# Substitutions in a nanobody against the OXR1 GRAM domain

Target, the GRAM domain of human oxidation resistance protein 1 (OXR1): EAFTEKFLKINCKYITSGKGTVSGVLLVTPNNIMFDPHKNDPLVQENGCEEYGIMCPMEEVMSAAMYK

Starting nanobody: EVQLVESGGGLVQPGGSLTLSCAASGFTSSPDIMAWYRQAPGKKRELVAGIFGGGRTHYMDSVKGRFTISRDNAKNSVYLQMNSLRAEDTAVYYCAAIVYDDDSAYEYWGQGTLVTVSS

Predicted complex (target, then binder):
């Protein structure tokens, strides 16, 4: 039987190096942080979704902070 | 009710290949993300590979070039082709499916399939 876990889902923008921001969904699991970019974002339509998808193992996260 | 069933695990020699399969049932629509995780004895579960509904893929660095994830949205199935297997790939491999809507995200897990890489 499959086990269900509820994870943190946050609508956010990914700040690119010099090209602006990409809207998407941040998913936080116990093992990983993932970013799923929105397909309708102008940069995603220009450069493809593969450029902005992120999966980062939690063990590689060095810091996190919140800013106003 | 949601079920995820993994298959394809087994014993293989270093340098060999295996294909893992995961059949998902009970979802009202295709999961937004499907993924493979693995857990070796005494270690934390780690993400191996993920695939988004649009076909985008992501791999952990140690498996890039060796493993390929794919999915069949019509069957709600995900596959992991594992080539050039090494002893460090020995683990129980778990299929996961992630479904999210406007305000919530849910992750479903299978029971795992054992992969052993040993000479």
């Amino acid at each position: 039987e499959a086990f269900t876990e509820k994870f943190l889902k946050i609508n956010c923008k990914y700040i690119t190096s010099g090209k602006g921001t990409v809207s998407g969904v941040l998913l936080v699991t116990p093992n990983n942080i993932m970013f799923d970019p929105h397909k309708n974002d102008p940069l995603v339509q220009e450069n493809g979704c593969e450029e902005y998808g992120i999966m980062c193992p939690m063990e590689e996260v060095m810091s996190a902070a919140m800013y106003k | 009710e949601v079920q995820l069933v993994e298959s394809g695990g087994g014993l293989v020699q270093p340098g060999g290949s295996l294909t893992l399969s995961c059949a998902a049932s009970g979802f009202t629509s295709s999961p937004d993300i499907m993924a493979w995780y693995r857990q070796a004895p005494g270690k934390k579960r780690e993400l191996v590979a993920g695939i988004f509904g649009g076909g985008r893929t992501h791999y952990m660095d140690s498996v890039k070039g060796r493993f390929t994830i794919s999915r069949d949205n019509a069957k709600n199935s995900v596959y992991l082709q594992m080539n050039s297997l090494r002893a460090e790939d020995t683990a129980v491999y778990y299929c996961a499916a992630i479904v999210y809507d406007d305000d919530s995200a849910y992750e479903y897990w299978g029971q795992g399939t054992l992969v052993t890489v040993s000479s």

The target site included a strand from Phe3 to Lys9, nonpolar residues such as Val25, Leu27, Met34 and Met55, and the acidic Asp36, Glu50, Glu59 and Glu60. All structures and outcomes were computed from modelled complexes, not measured. Numbering is sequential along each chain, without an antibody scheme. Each round began from the best design so far, the parent sequence, which only an improvement replaced.

## Round 1

Histidine in place of Gly50, with aspartate in place of Tyr100, was a slight predicted setback. Neither this variant nor the parent sequence docked reliably, so contacts offered no explanation.

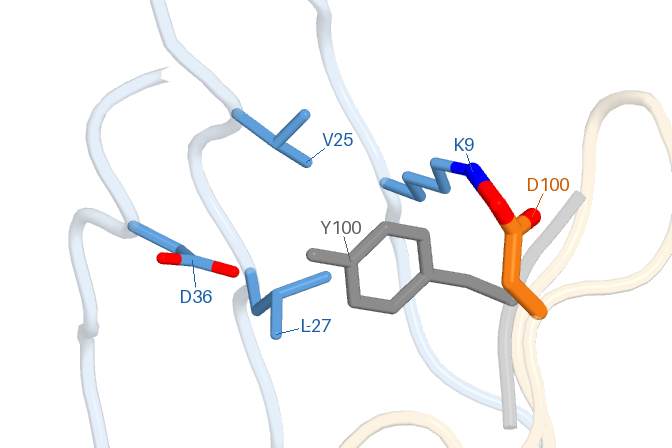
Aspartate (new, orange) in place of Tyr100 (old, gray), with target Lys9, Val25, Leu27 and Asp36 (blue). The close-ups each come from a single predicted structure, whose polar contacts are dashed; the description keeps to bonds found in a majority of the models.

## Round 2

The binder with phenylalanine in place of Ile51, tryptophan in place of Phe52 and arginine in place of Tyr100 was a weaker predicted hit than the parent sequence. Its placement remained too uncertain to interpret.

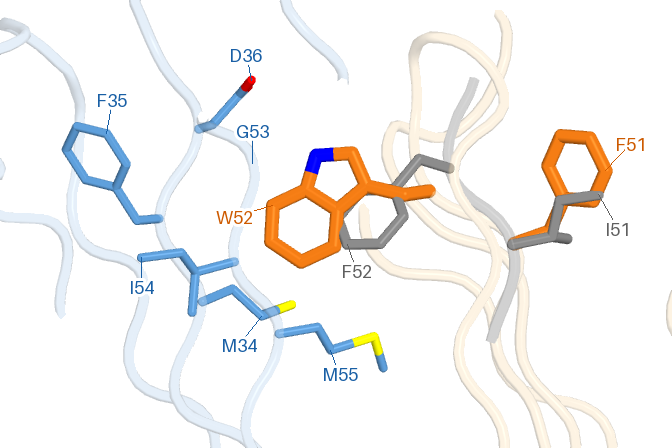
Tryptophan in place of Phe52 and phenylalanine in place of Ile51 near target Met34, Phe35 and Met55, with the old binder overlaid on the new pose.

## Round 3

With glycine in place of Arg56 and lysines in place of Thr57 and His58, affinity was predicted to rise. A credible pose emerged, in which CDR2 residue Lys58 hydrogen-bonded to the backbone of target Glu50 and Gly53 and lay against Gly53 and Met55. Binder Gly56 and Lys57 only grazed the surface. Lysine's long chain and terminal amine plausibly suited this mix of nonpolar and backbone groups, although no substitution was isolated. All three were carried forward.

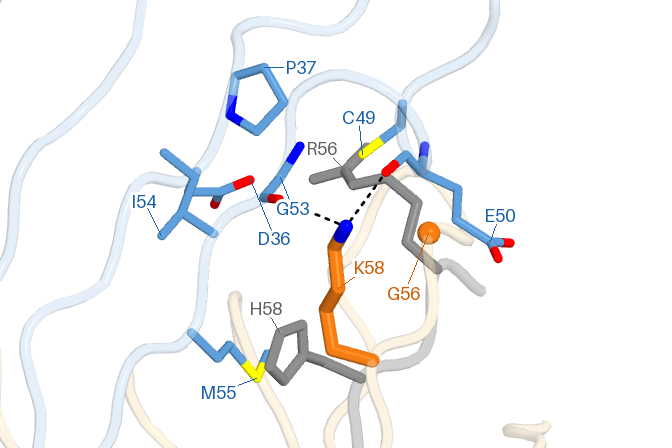
Lysine in place of His58 and glycine in place of Arg56, with target Cys49, Glu50, Gly53 and Met55.

## Round 4

Lysine in place of Ile33, asparagine in place of Lys58 and tyrosine in place of Asp102 amounted to a predicted setback. The pose became uncertain again. Losing the Lys58 bonds, or putting a charge where Ile33 had met target Met34, could have been responsible.

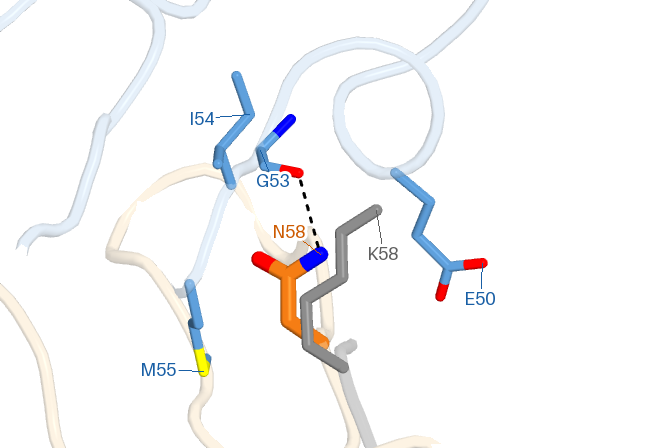
Asparagine in place of Lys58, with target Glu50, Gly53 and Met55.

## Round 5

The binder with isoleucine in place of Phe52 was predicted to match the parent sequence. The CDR2 ring had covered target Phe35, Asp36, Cys49, Gly53 and Met55. Isoleucine retained Cys49 and Met55 and reached Pro37, suggesting that aromaticity was dispensable here.

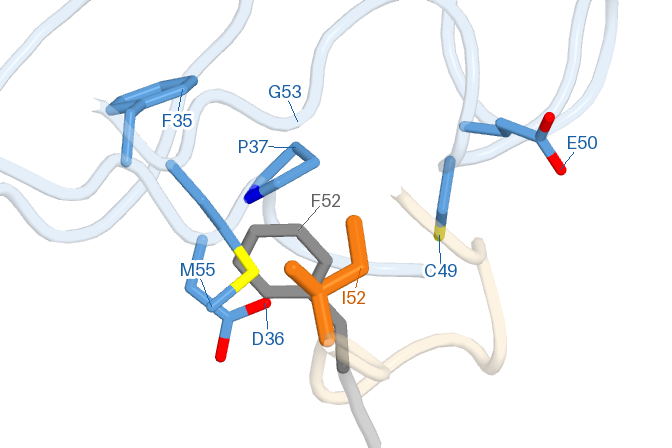
Isoleucine in place of Phe52, with target Phe35, Pro37, Cys49 and Met55.

## Round 6

With asparagine in place of Gly54 and tyrosine in place of Glu107, computed affinity rose. Asn54 found no consistent partner. In CDR3, Tyr107 kept glutamate's backbone pairing with target Glu5 and contact with Phe7, and added packing against Thr29 and a hydrogen bond to Asn32. Binder Val2 also paired with the backbone of target Ala2. Both substitutions were retained, their contributions unresolved.

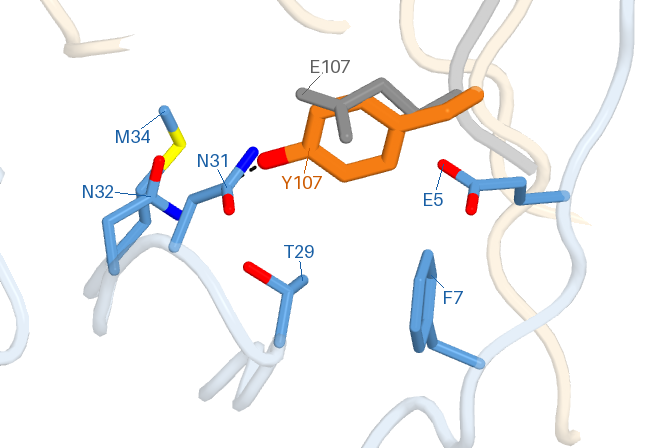
Tyrosine in place of Glu107, with target Glu5, Phe7, Thr29 and Asn32.

## Round 7

Glycine in place of Asn54, histidine in place of Lys58 and alanine in place of Tyr107 were together a predicted setback. His58 bonded to the backbone of target Met55 instead of Glu50 and Gly53, while Ala107 no longer reached target Thr29 or Asn32. This round alone could not show which change mattered.

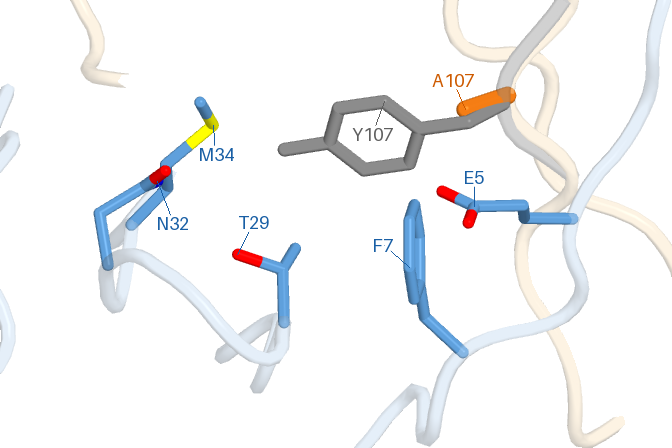
Alanine in place of Tyr107, with target Phe7, Thr29 and Asn32.

## Round 8

The binder with methionine in place of Phe52 and lysine in place of Asp103 was a comparable predicted hit. Met52 retained only target Asp36 and Gly53, and Lys103 lost the backbone pairing with target Lys9. A new hydrogen bond from binder Asn54 to target Lys39 may have compensated.

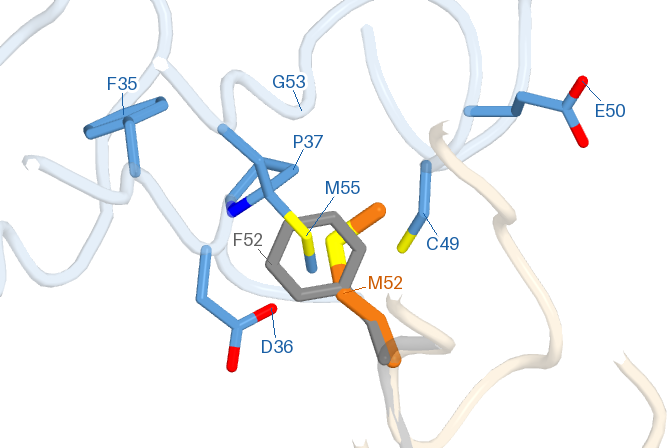
Methionine in place of Phe52, with target Phe35, Asp36, Gly53 and Met55.

## Round 9

With leucine in place of Tyr100, predicted affinity fell. The tyrosine had rested against target Lys9, Val25, Leu27 and Asp36, hydrogen-bonding to the last. Leucine kept only Val25 and Leu27, and binder Asp102 and Asp103 lost their backbone bonds to target Lys9. In this parent sequence, the ring and hydroxyl may have helped seat CDR3.

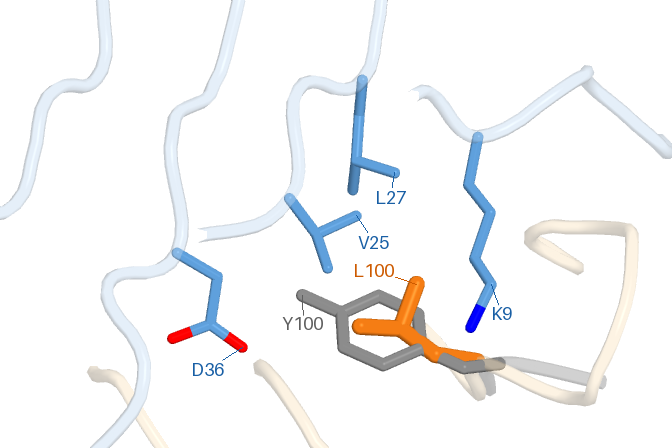
Leucine in place of Tyr100, with target Lys9, Val25, Leu27 and Asp36.

## Round 10

Alanine in place of Tyr107, on its own, was predicted to be neutral. Contacts with target Thr29 and Asn32 disappeared, while the Glu5 backbone pairing and Phe7 contact survived. The ring therefore seemed dispensable, pointing to the CDR2 substitutions, or the combination, as the cause of the round 7 setback.

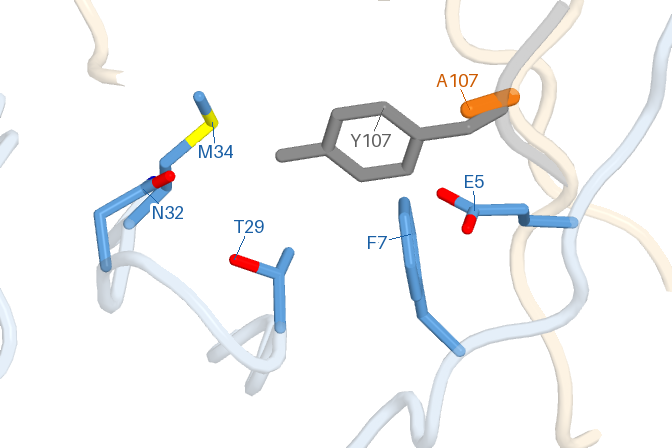
Alanine in place of Tyr107, with target Glu5, Phe7, Thr29 and Asn32.

## Round 11

The binder with histidine in place of Ile51 was modelled as comparable to the parent sequence. Both residues merely brushed target Met55, consistent with a peripheral role for this CDR2 position.

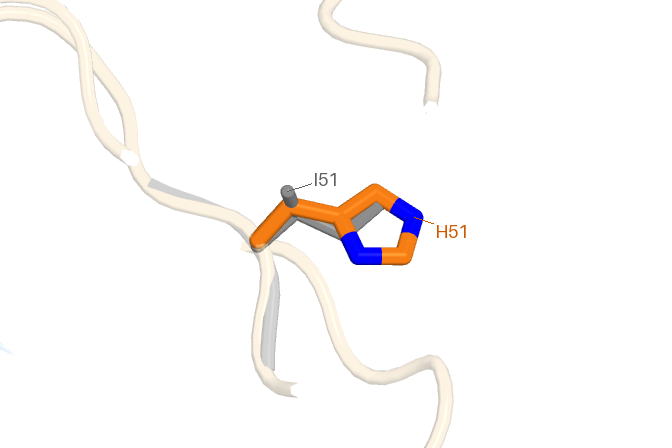
Histidine in place of Ile51, with no target residue near enough to draw.

## Round 12

With leucine in place of Ile51, histidine in place of Lys57 and alanine in place of Asp102, predicted affinity held steady. Residue 51 stayed peripheral, while 57 and 102 kept their hydrogen bonds to target Glu50 and Lys9, respectively. These were backbone bonds, which probably explained the tolerance.

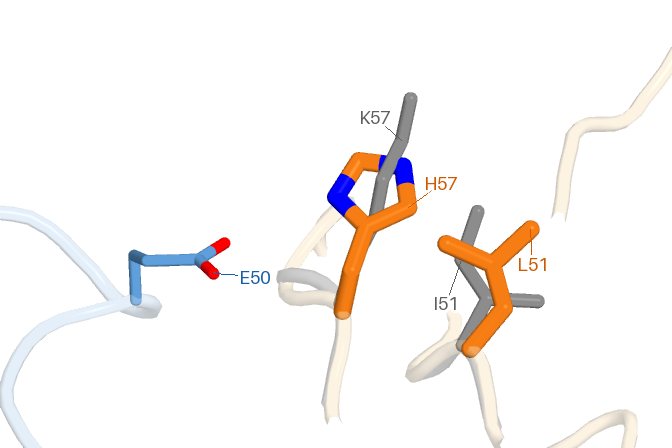
Histidine in place of Lys57 and leucine in place of Ile51, with target Glu50.

## Round 13

Isoleucine in place of Gly50, tyrosine in place of Phe52 and aspartate in place of Tyr106 made a neutral change in predicted binding. Ile50 added packing against target Met34 and Met55, Tyr52 bonded to the backbone of target Phe35, and Asp106 formed a salt bridge with target Lys6. Binder Ile33 lost target Met34, however, and binder Met60 lost target Met55 and Pro57, possibly cancelling the gains.

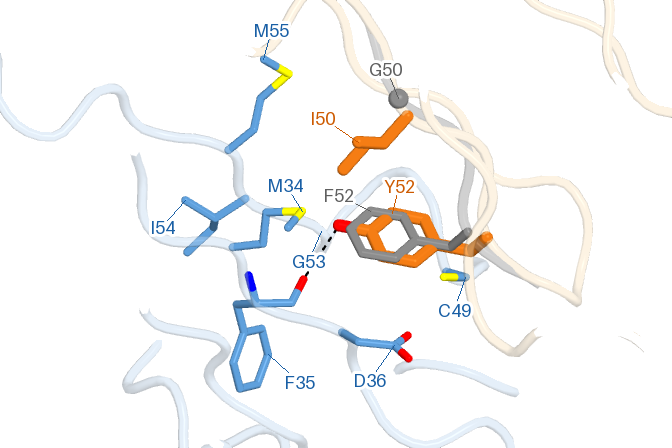
Tyrosine in place of Phe52 and isoleucine in place of Gly50, with target Met34, Phe35 and Met55.

## Round 14

The binder with alanines in place of Lys57 and Asp103 and tyrosine in place of Asp102 was a comparable predicted hit. Residue 57 lost its bond to target Glu50, but both CDR3 positions kept their backbone bonds to target Lys9, apparently without needing acidic side chains.

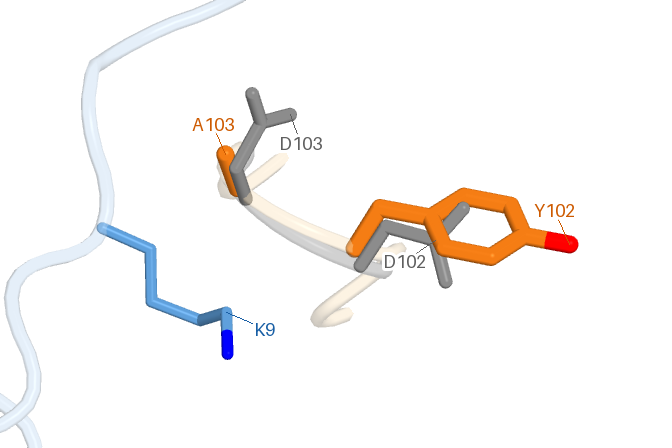
Alanine in place of Asp103 and tyrosine in place of Asp102, with target Lys9.

## Round 15

With isoleucine in place of Tyr106, affinity was predicted to rise. The CDR3 tyrosine had leaned on target Lys6, whereas isoleucine only skimmed Thr4, Glu5 and Lys6, so contacts did not explain the gain. Isoleucine's preference for extended backbones might have helped its neighbors pair with the target strand. The substitution was carried forward.

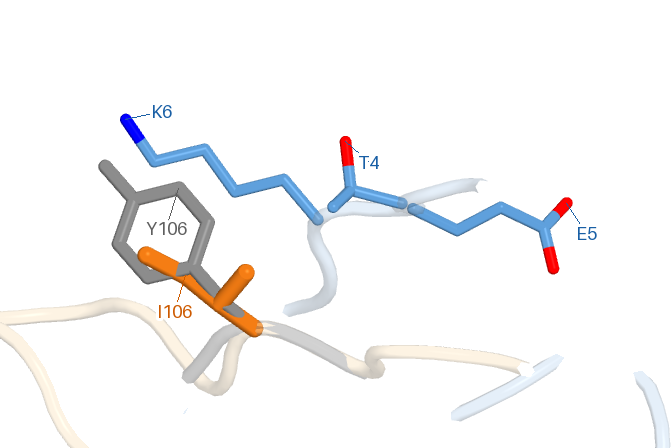
Isoleucine in place of Tyr106, with target Thr4, Glu5 and Lys6.

## Round 16

Isoleucine in place of Lys58, glycine in place of Ser104 and tyrosine in place of Ala105 produced a large predicted setback. Ile58 packed more widely but lost the bonds to target Glu50 and Gly53. Gly104 gave up target Lys6 and may have loosened CDR3. Tyr105 kept the backbone pairing with target Phe7 and added contacts with Leu8, Lys9 and Val28, though its bulk may have strained the fit. No single cause could be assigned.

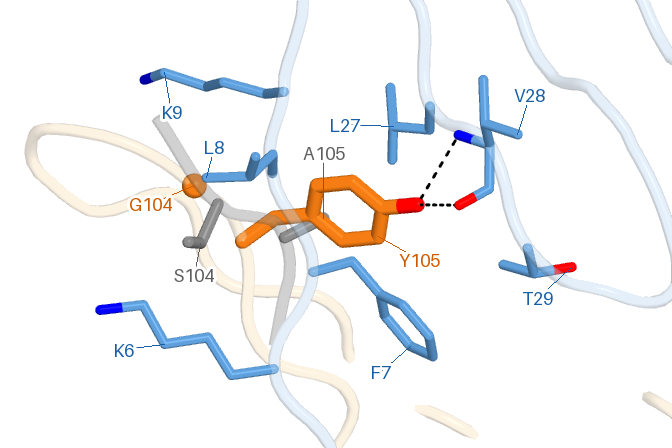
Tyrosine in place of Ala105 and glycine in place of Ser104, with target Lys6 to Lys9, Leu27 and Val28.

## Round 17

The binder with glycine in place of Asn54 and leucine in place of Tyr100 was predicted to match the parent sequence. Gly54 lost contact with target Cys49. As in round 9, hydrogen bonds to target Asp36 and Lys9 disappeared, but here leucine still lay against Asp36. The cost of losing Tyr100 thus appeared to depend on the surrounding sequence.

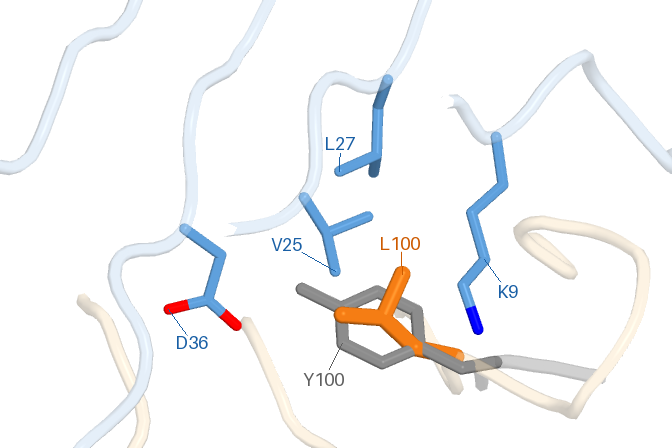
Leucine in place of Tyr100, with target Lys9, Val25, Leu27 and Asp36.

## Final design and target preferences

The best design came from round 15 and was predicted to bind far better than the start, with moderate confidence in its interface. It carried Asn54, Gly56, Lys57, Lys58, Ile106 and Tyr107.

Final sequence: EVQLVESGGGLVQPGGSLTLSCAASGFTSSPDIMAWYRQAPGKKRELVAGIFGNGGKKYMDSVKGRFTISRDNAKNSVYLQMNSLRAEDTAVYYCAAIVYDDDSAIYYWGQGTLVTVSS

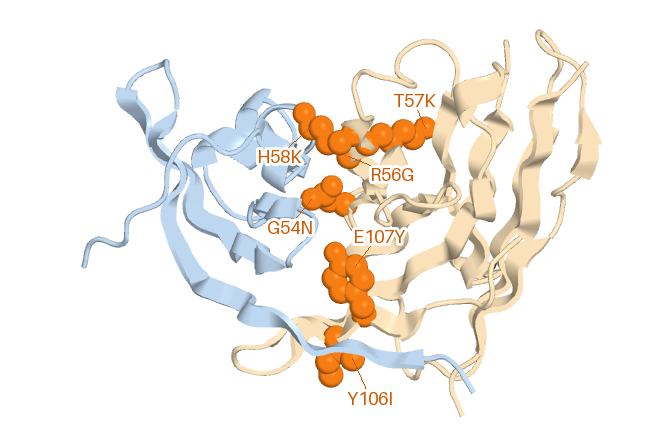
The final complex, with the target pale blue, the binder pale orange and side chains that differ from the start as orange spheres.

The predictions favored backbone pairing along the target's first strand, with binder residues 103, 105, 107 and 109 bonded to target Lys9, Phe7, Glu5 and Phe3. Beside this pairing, isoleucine was preferred to tyrosine at 106, and either tyrosine or alanine served at 107. Tyrosine was the safer choice at 100, spanning target Val25, Leu27 and Asp36.

In CDR2, the predictions favored lysine at 58, reaching the target backbone at Glu50 and Gly53, and accepted several sizeable, mostly nonpolar residues at 52. Nonpolar binder Ile33, Leu47, Met60 and Ile98 covered target Met34 and Met55, while binder Tyr37 and Lys44 made polar contacts with target Asn32 and Glu59. Binder positions 51, 57, 102 and 103 were permissive.

The predictions argued against replacing Lys58, placing a charge at 33 or 100, or combining glycine at 104 with a bulky residue at 105, although each was tested only alongside other substitutions. Added contacts alone did not ensure better predicted binding.